Designing a minibinder for ribosome-binding factor A

How can a helical binder cover a surface that mixes charged side chains, nonpolar patches and exposed backbone? This site on ribosome-binding factor A from Desulfobacterales spans helix, strand and loop, and polar groups buried there need partners to replace the water they lose.

The target sequence is MKSYKRSSRVQSKILSSVADLIKKKVNDPRLEMATVTGVKMSDDLHDAYIYFTVYSTGSDRKRLQDEAMEGFDSASGFIRKLLAKQLGVRYMPKIRFIHDI

The starting binder, 85 residues long, is SEVEEELMEKFFKIKIEFLKLYALDQKGKKVSEKELDELIKKIKKLLKEFEEDGDPDDDIVKVMKYHLDTFEKVLKKIKKIVEKQ

Modelled complex:
């Protein structure tokens, strides 16, 4: 099943842009073992929920999850600003990072 | 495109293999060093295929490369743990 065919174009563009920004522009070690897995827009299009998962090894799982959330929160303003430029919009939705279990 | 659909199919097969090894690690079960090496090799090969054959501006290509990079890093970390056992 190819879930990406059913994403709206905006959601897919946000997902790919965030993935690219994390890889190339956001140099935060707390995000090293995390990936973004999906985007959902609110019905009124004012919020973008960006889902992420964290891959952990050993006994540090909870700490790594908390650090990844802190890393995403710390970078959210920067990511939102760059997304607005890449999408060419004046009114970028608020972005919220959600841990995807 | 047809090339990118082929790359997607390879990606999902690798993701399934990754999740199997990751699940064993999460349960504290022994993960074969040989299987780790083989999967890392498959990931590196697929990353090269994305670089050579994938459209660098395609949203799906970007996301899948990012996931593959992350899978590789996780597998290498699991491998270091296994080597100490």
């Amino acid at each position: 099943m190819k879930s990406y065919k059913r994403s709206s174009r905006v959601q897919s563009k946000i997902l790919s842009s965030v993935a690219d920004l994390i890889k190339k522009k956001v140099n935060d070690p707390r995000l090293e073992m995390a990936t973004v897995t999906g985007v959902k827009m609110s019905d009124d299009l004012h919020d973008a929920y960006i889902y992420f998962t964290v891959y952990s090894t050993g006994s540090d799982r909870k700490r790594l999850q908390d650090e990844a959330m802190e890393g995403f929160d710390s970078a959210s303003g920067f990511i939102r600003k760059l997304l607005a430029k890449q999408l060419g919009v004046r009114y970028m939705p608020k972005i919220r990072f959600i841990h995807d279990i | 495109s047809e090339v990118e659909e082929e790359l997607m199919e390879k990606f999902f097969k690798i993701k399934i293999e990754f999740l199997k090894l990751y699940a064993l690690d999460q349960k504290g079960k022994k993960v074969s060093e040989k299987e780790l090496d083989e999967l890392i090799k498959k990931i590196k090969k697929l990353l090269k295929e994305f670089e050579e054959d994938g459209d660098p501006d395609d949203d799906i290509v970007k996301v899948m490369k990012y996931h593959l990079d992350t899978f590789e890093k996780v597998l290498k970390k699991i491998k270091k743990i296994v080597e100490k056992q």

All structures and outcomes here are computed rather than measured, and real binding may differ. Each variant is compared with the parent sequence, the best design so far. Residues belong to the binder unless marked as the target's.

The D25→H/H67→Q variant and the parent sequence are predicted to bind about equally: true or false? False; the variant is predicted to bind better and becomes the parent. In helix 1, D25 only grazes the target, whereas H25 rests against target T57 and hydrogen-bonds to its backbone. In helix 3, Q67 gives up histidine's packing and its bond to the target V36 backbone. The new loop contact may outweigh that loss, though neither substitution is tested alone.

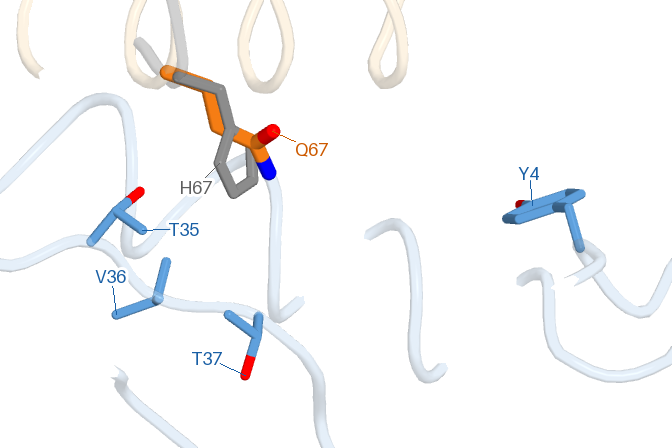
H67→Q near target T35, V36 and T37, with the old side chain gray, the new orange and target residues blue. In every panel, a dashed line is a polar contact in that particular model; the text counts only contacts that most of the models share.

Say we engineer in Y66→R/K77→L: gain, loss or no real change in predicted binding? A large loss. In the parent, Y66 lies among target A19, I22, K23, T35 and V36, while K77 touches target M33 and T57. Arginine may suit that largely nonpolar patch poorly, but the variant cannot be placed reliably, so the cause is uncertain.

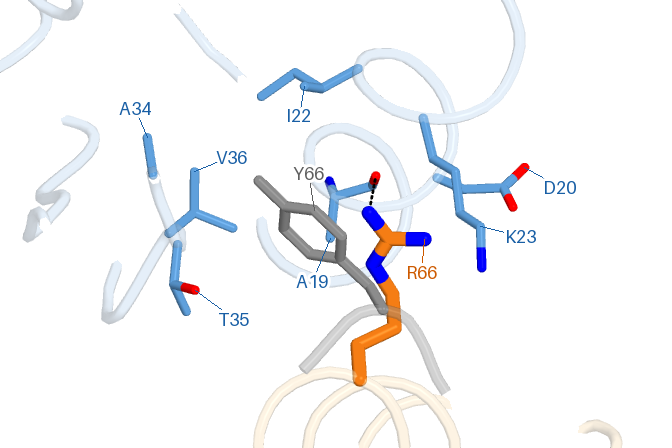
Y66→R beside target A19, I22, K23 and V36.

What happens to predicted affinity with F18→M/Y22→R/D59→E/K73→Y? It falls sharply. The substitutions remove two aromatic rings from target Y55 and alter the partners of target K13, S16 and E32. Lost ring packing is a plausible cause, but no dependable complex emerges to show it.

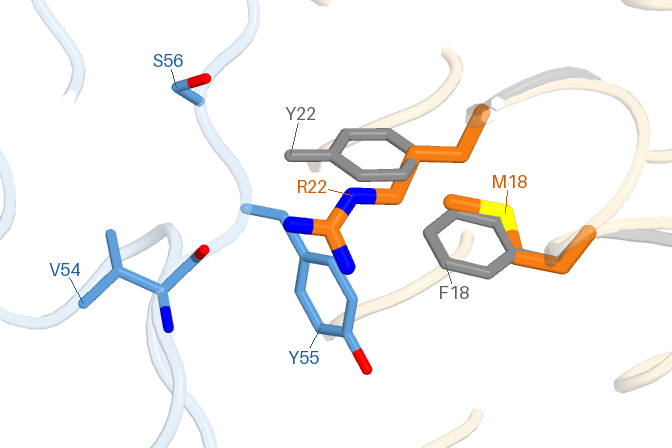
Y22→R/F18→M near target Y55 and S56, with the variant laid onto the earlier pose.

Would F18→Y/Y66→F/F71→H/I78→A lose grip on the target? Yes, its predicted grip loosens greatly. F18 and F71, both against target Y55, become more polar, Y66 loses its hydroxyl, and I78, against target T57, shrinks. The variant's placement is uncertain, and these effects cannot be separated.

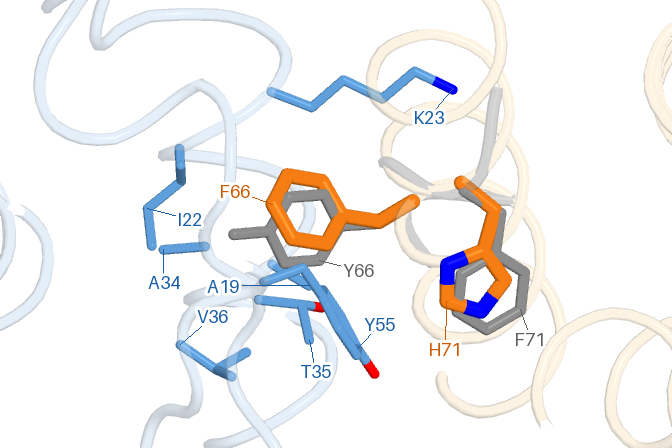
Y66→F/F71→H near target I22, A34 and Y55, with the variant laid onto the earlier pose.

If the budget covers only variants expected to improve binding, does K15→E qualify? It does; predicted binding goes up, and E15 is kept. Neither side chain at this helix 1 position steadily touches the target. Elsewhere, Q67 gains a hydrogen bond to the target V36 backbone, and D69 and T70 add packing on target K23 and A34, respectively. The charge reversal presumably acts indirectly.

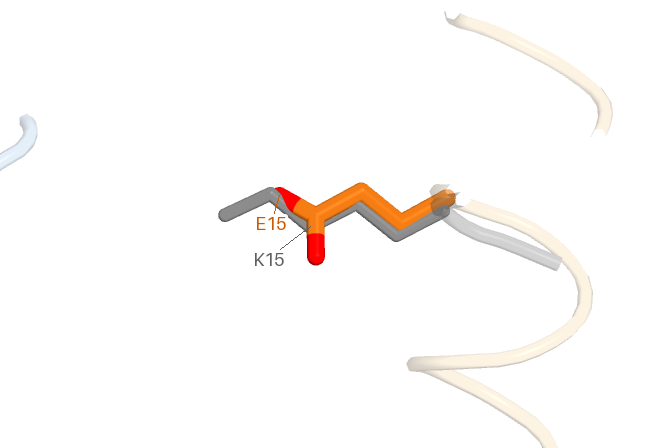
K15→E, with no target residue close enough to draw.

Is it true that E49→D/I60→A leaves predicted binding about equal? No; predicted binding improves, and both substitutions carry forward. Position 49 in helix 2 and position 60 in helix 3 lack steady target contacts before and after, so the contacts do not explain the gain.

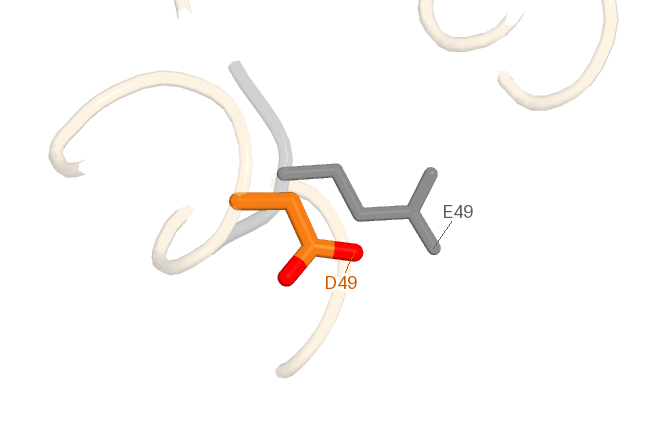
E49→D, with no target residue in drawing range.

Suppose we introduce D69→E/F71→Y/K77→W/I81→N: does modelled binding gain, lose or hold? It loses heavily. E69 retains the salt bridge to target K23 but not the packing, and N81 loses isoleucine's contact with target T57. Y71 and W77 keep their predecessors' partners, while Y66 slips off target I22. Poorer packing along helix 3 may be responsible.

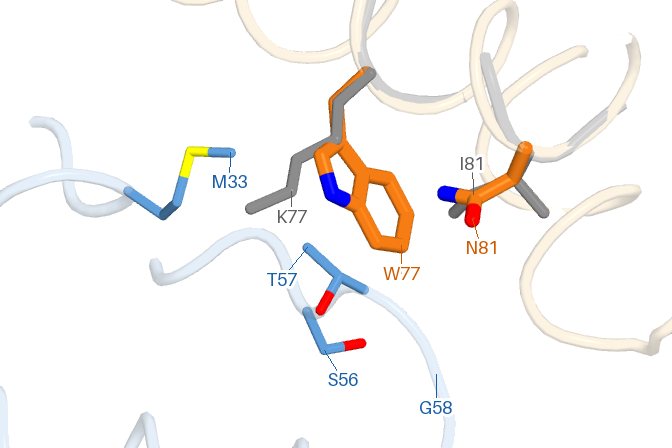
K77→W/I81→N near target M33 and T57, with the old binder laid onto the new pose.

How does predicted affinity respond to E4→K/K10→R/I16→A/K42→D? It rises, and all four join the parent sequence. These positions in helices 1 and 2 make no lasting target contact in either design. Altered charge distribution or helix packing might help, but the contacts offer no explanation.

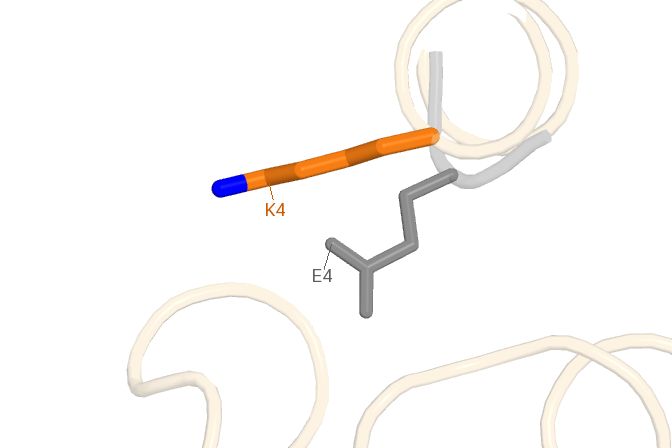
E4→K, with no target residue near enough to show.

If D59→N/F71→L/K73→R were made, would its grip slacken? Yes, greatly, according to the prediction. Neutral N59 loses aspartate's salt bridge to target K13 and hydrogen bond to target S16. The binder sits differently, with L71 still against target Y55 and R73 hydrogen-bonding to target T35 and the backbone of target E32 and A34. New hydrogen bonds apparently need not compensate for a disrupted arrangement.

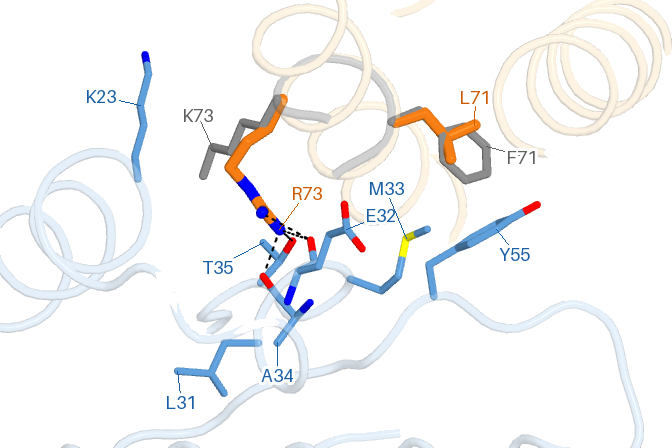
K73→R/F71→L near target E32, A34, T35 and Y55, with the old binder laid onto the new pose.

Does H25→Q/D59→N/K65→Q/T70→Y earn a place in a budget reserved for improvements? No; predicted binding drops steeply. The parent's T70 fits against target M33, A34, T35 and Y55, where tyrosine may be too bulky. The other substitutions alter partners of target T57, K13 and K23, and without a reliable placement none can be singled out.

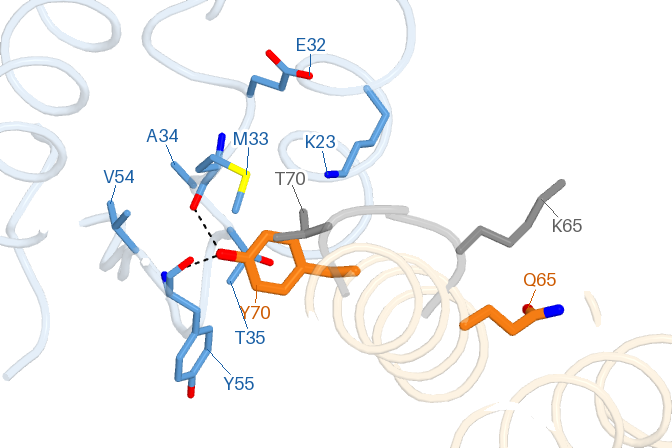
T70→Y/K65→Q near target K23, M33, T35 and Y55.

True or false: E9→G/K84→A and the parent sequence are expected to bind about equally? True, and the parent stays. Neither position, in helix 1 or at the end of helix 3, steadily contacts the target before or after, which fits the unchanged outcome.

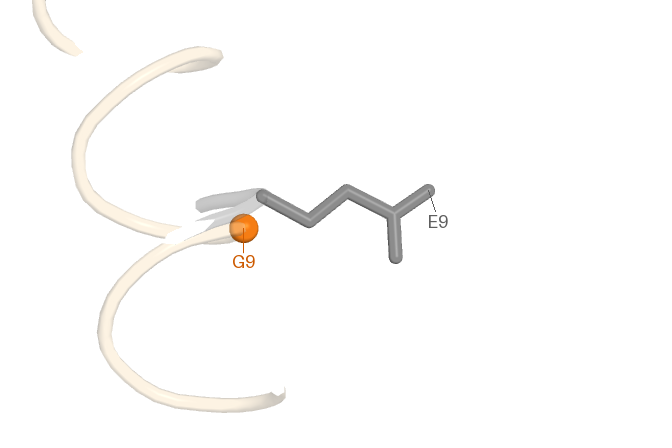
E9→G, with no target residue close enough to draw.

Say we build Y66→F/D69→Y/I81→W: is a gain, a loss or no change in binding predicted? A large loss. F66 preserves the ring's packing but cannot hydrogen-bond to the target A34 backbone. Y69 touches target K23 without forming a salt bridge, and W81 leaves target T57. Any of these losses could contribute.

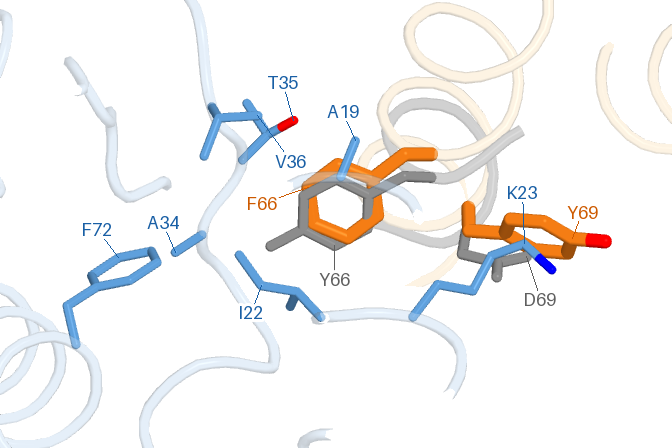
Y66→F/D69→Y beside target I22, K23 and A34.

What becomes of computed affinity with D59→E/Q67→D/K73→H? It falls a long way. The binder shifts, and E59 loses target K13 and S16 despite keeping its charge. D67 trades the bond to the target V36 backbone for contact with target Y55, while position 73 moves from target E32 to target K23. Length may matter alongside charge at 59, although the other substitutions could drive the shift.

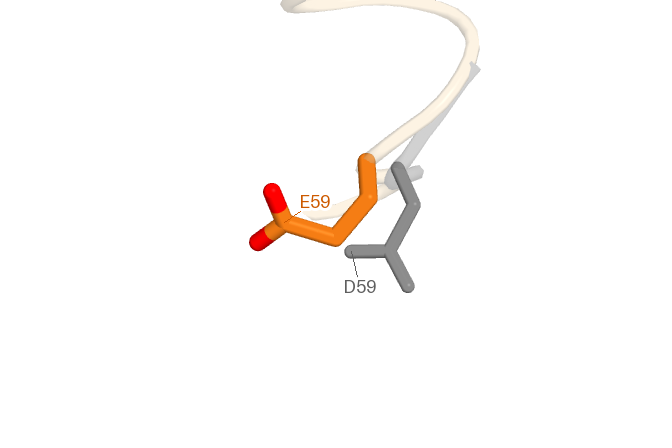
D59→E, with the old binder laid onto the new pose and no target residue near enough to draw.

Would Q26→M/Y66→L loosen the binder's hold? No, its predicted hold stays about the same, and the parent is retained. L66 still touches target A19, I22 and K23 but loses the strand contacts, including the bond to target A34. M26 lies against target S56 and T57, where glutamine made only glancing contact. Either methionine compensates, or nonpolar bulk supplies much of what position 66 needs.

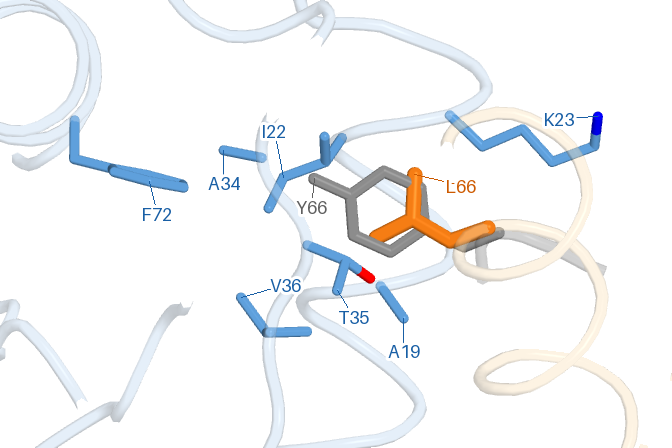
Y66→L among target A19, I22, K23 and A34.

With funds only for improved binders, should V63→A/T70→V/K73→R make the cut? No; predicted binding is far weaker. A63 no longer reaches target L15 and S16. V70, similar in size to threonine but lacking its hydroxyl, loses the bond to the target A34 backbone and packing on target A34 and T35. Together these losses seem to outweigh R73's new bond to the target E32 backbone.

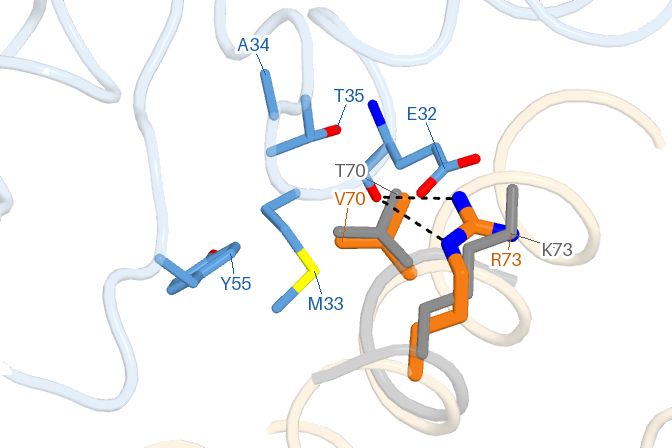
T70→V/K73→R near target E32, M33, A34 and T35.

V3→I/G54→I/F71→K is claimed to match the parent sequence in predicted binding: true or false? False; it is predicted to bind better and is adopted. F71's packing against target Y55 gives way to a hydrogen bond from K71, and Q67 adds contact with target T35. Positions 3, in helix 1, and 54, in a loop, remain off the interface. Lysine's amine may suit the tyrosine hydroxyl, but its contribution is not isolated.

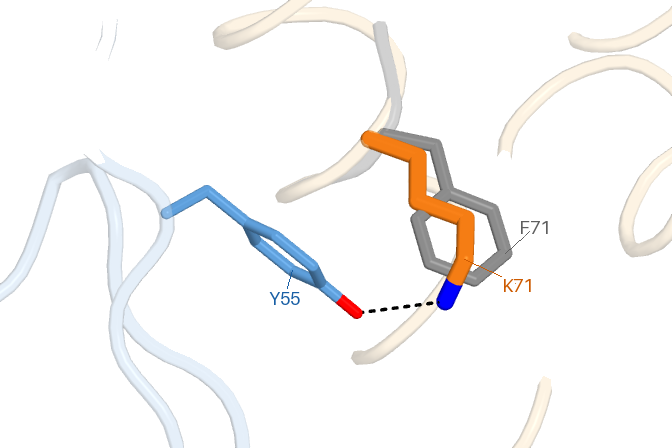
F71→K beside target Y55.

This variant is the best overall, with a confidently modelled interface and far better predicted binding than the start. It carries V3→I/E4→K/K10→R/K15→E/I16→A/D25→H/K42→D/E49→D/G54→I/I60→A/H67→Q/F71→K.

Its sequence is SEIKEELMERFFKIEAEFLKLYALHQKGKKVSEKELDELIKDIKKLLKDFEEDIDPDDDAVKVMKYQLDTKEKVLKKIKKIVEKQ

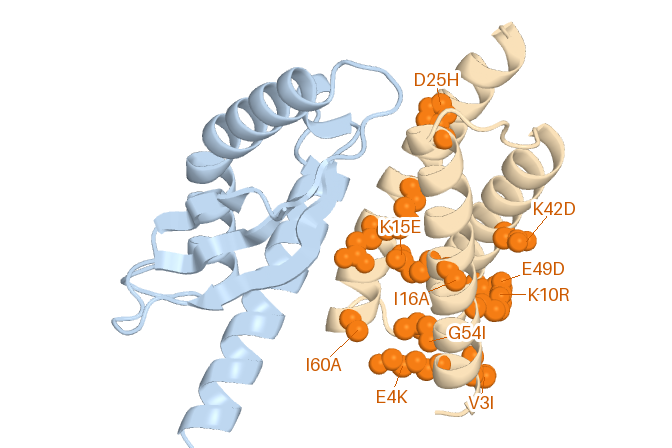
The final complex, with the target pale blue, the binder pale orange and side chains that differ from the start as orange spheres.

The predictions favor a binder whose helix 3 carries most of the interface. Short acidic side chains at 59 and 69 pair with target K13 and K23, while V63 and a large hydrophobic residue at 66 cover the target helix. Tyrosine serves at 66, and leucine is tolerated alongside M26. Y66, Q67 and the small T70 hydrogen-bond to the backbone of the target strand. F18, Y22, V74 and K71 surround target Y55, with no ring required at 71, and H25, I78 and I81 meet target T57.

The predictions disfavor variants that replace D59, D69 or T70, shrink V63, put arginine at 66 or strip the rings from 18 and 22. Variants altering K73, K77 or I81 also fare poorly, though all these warnings rest on combined substitutions. Positions outside the interface deserve attention too, since several predicted gains arise there.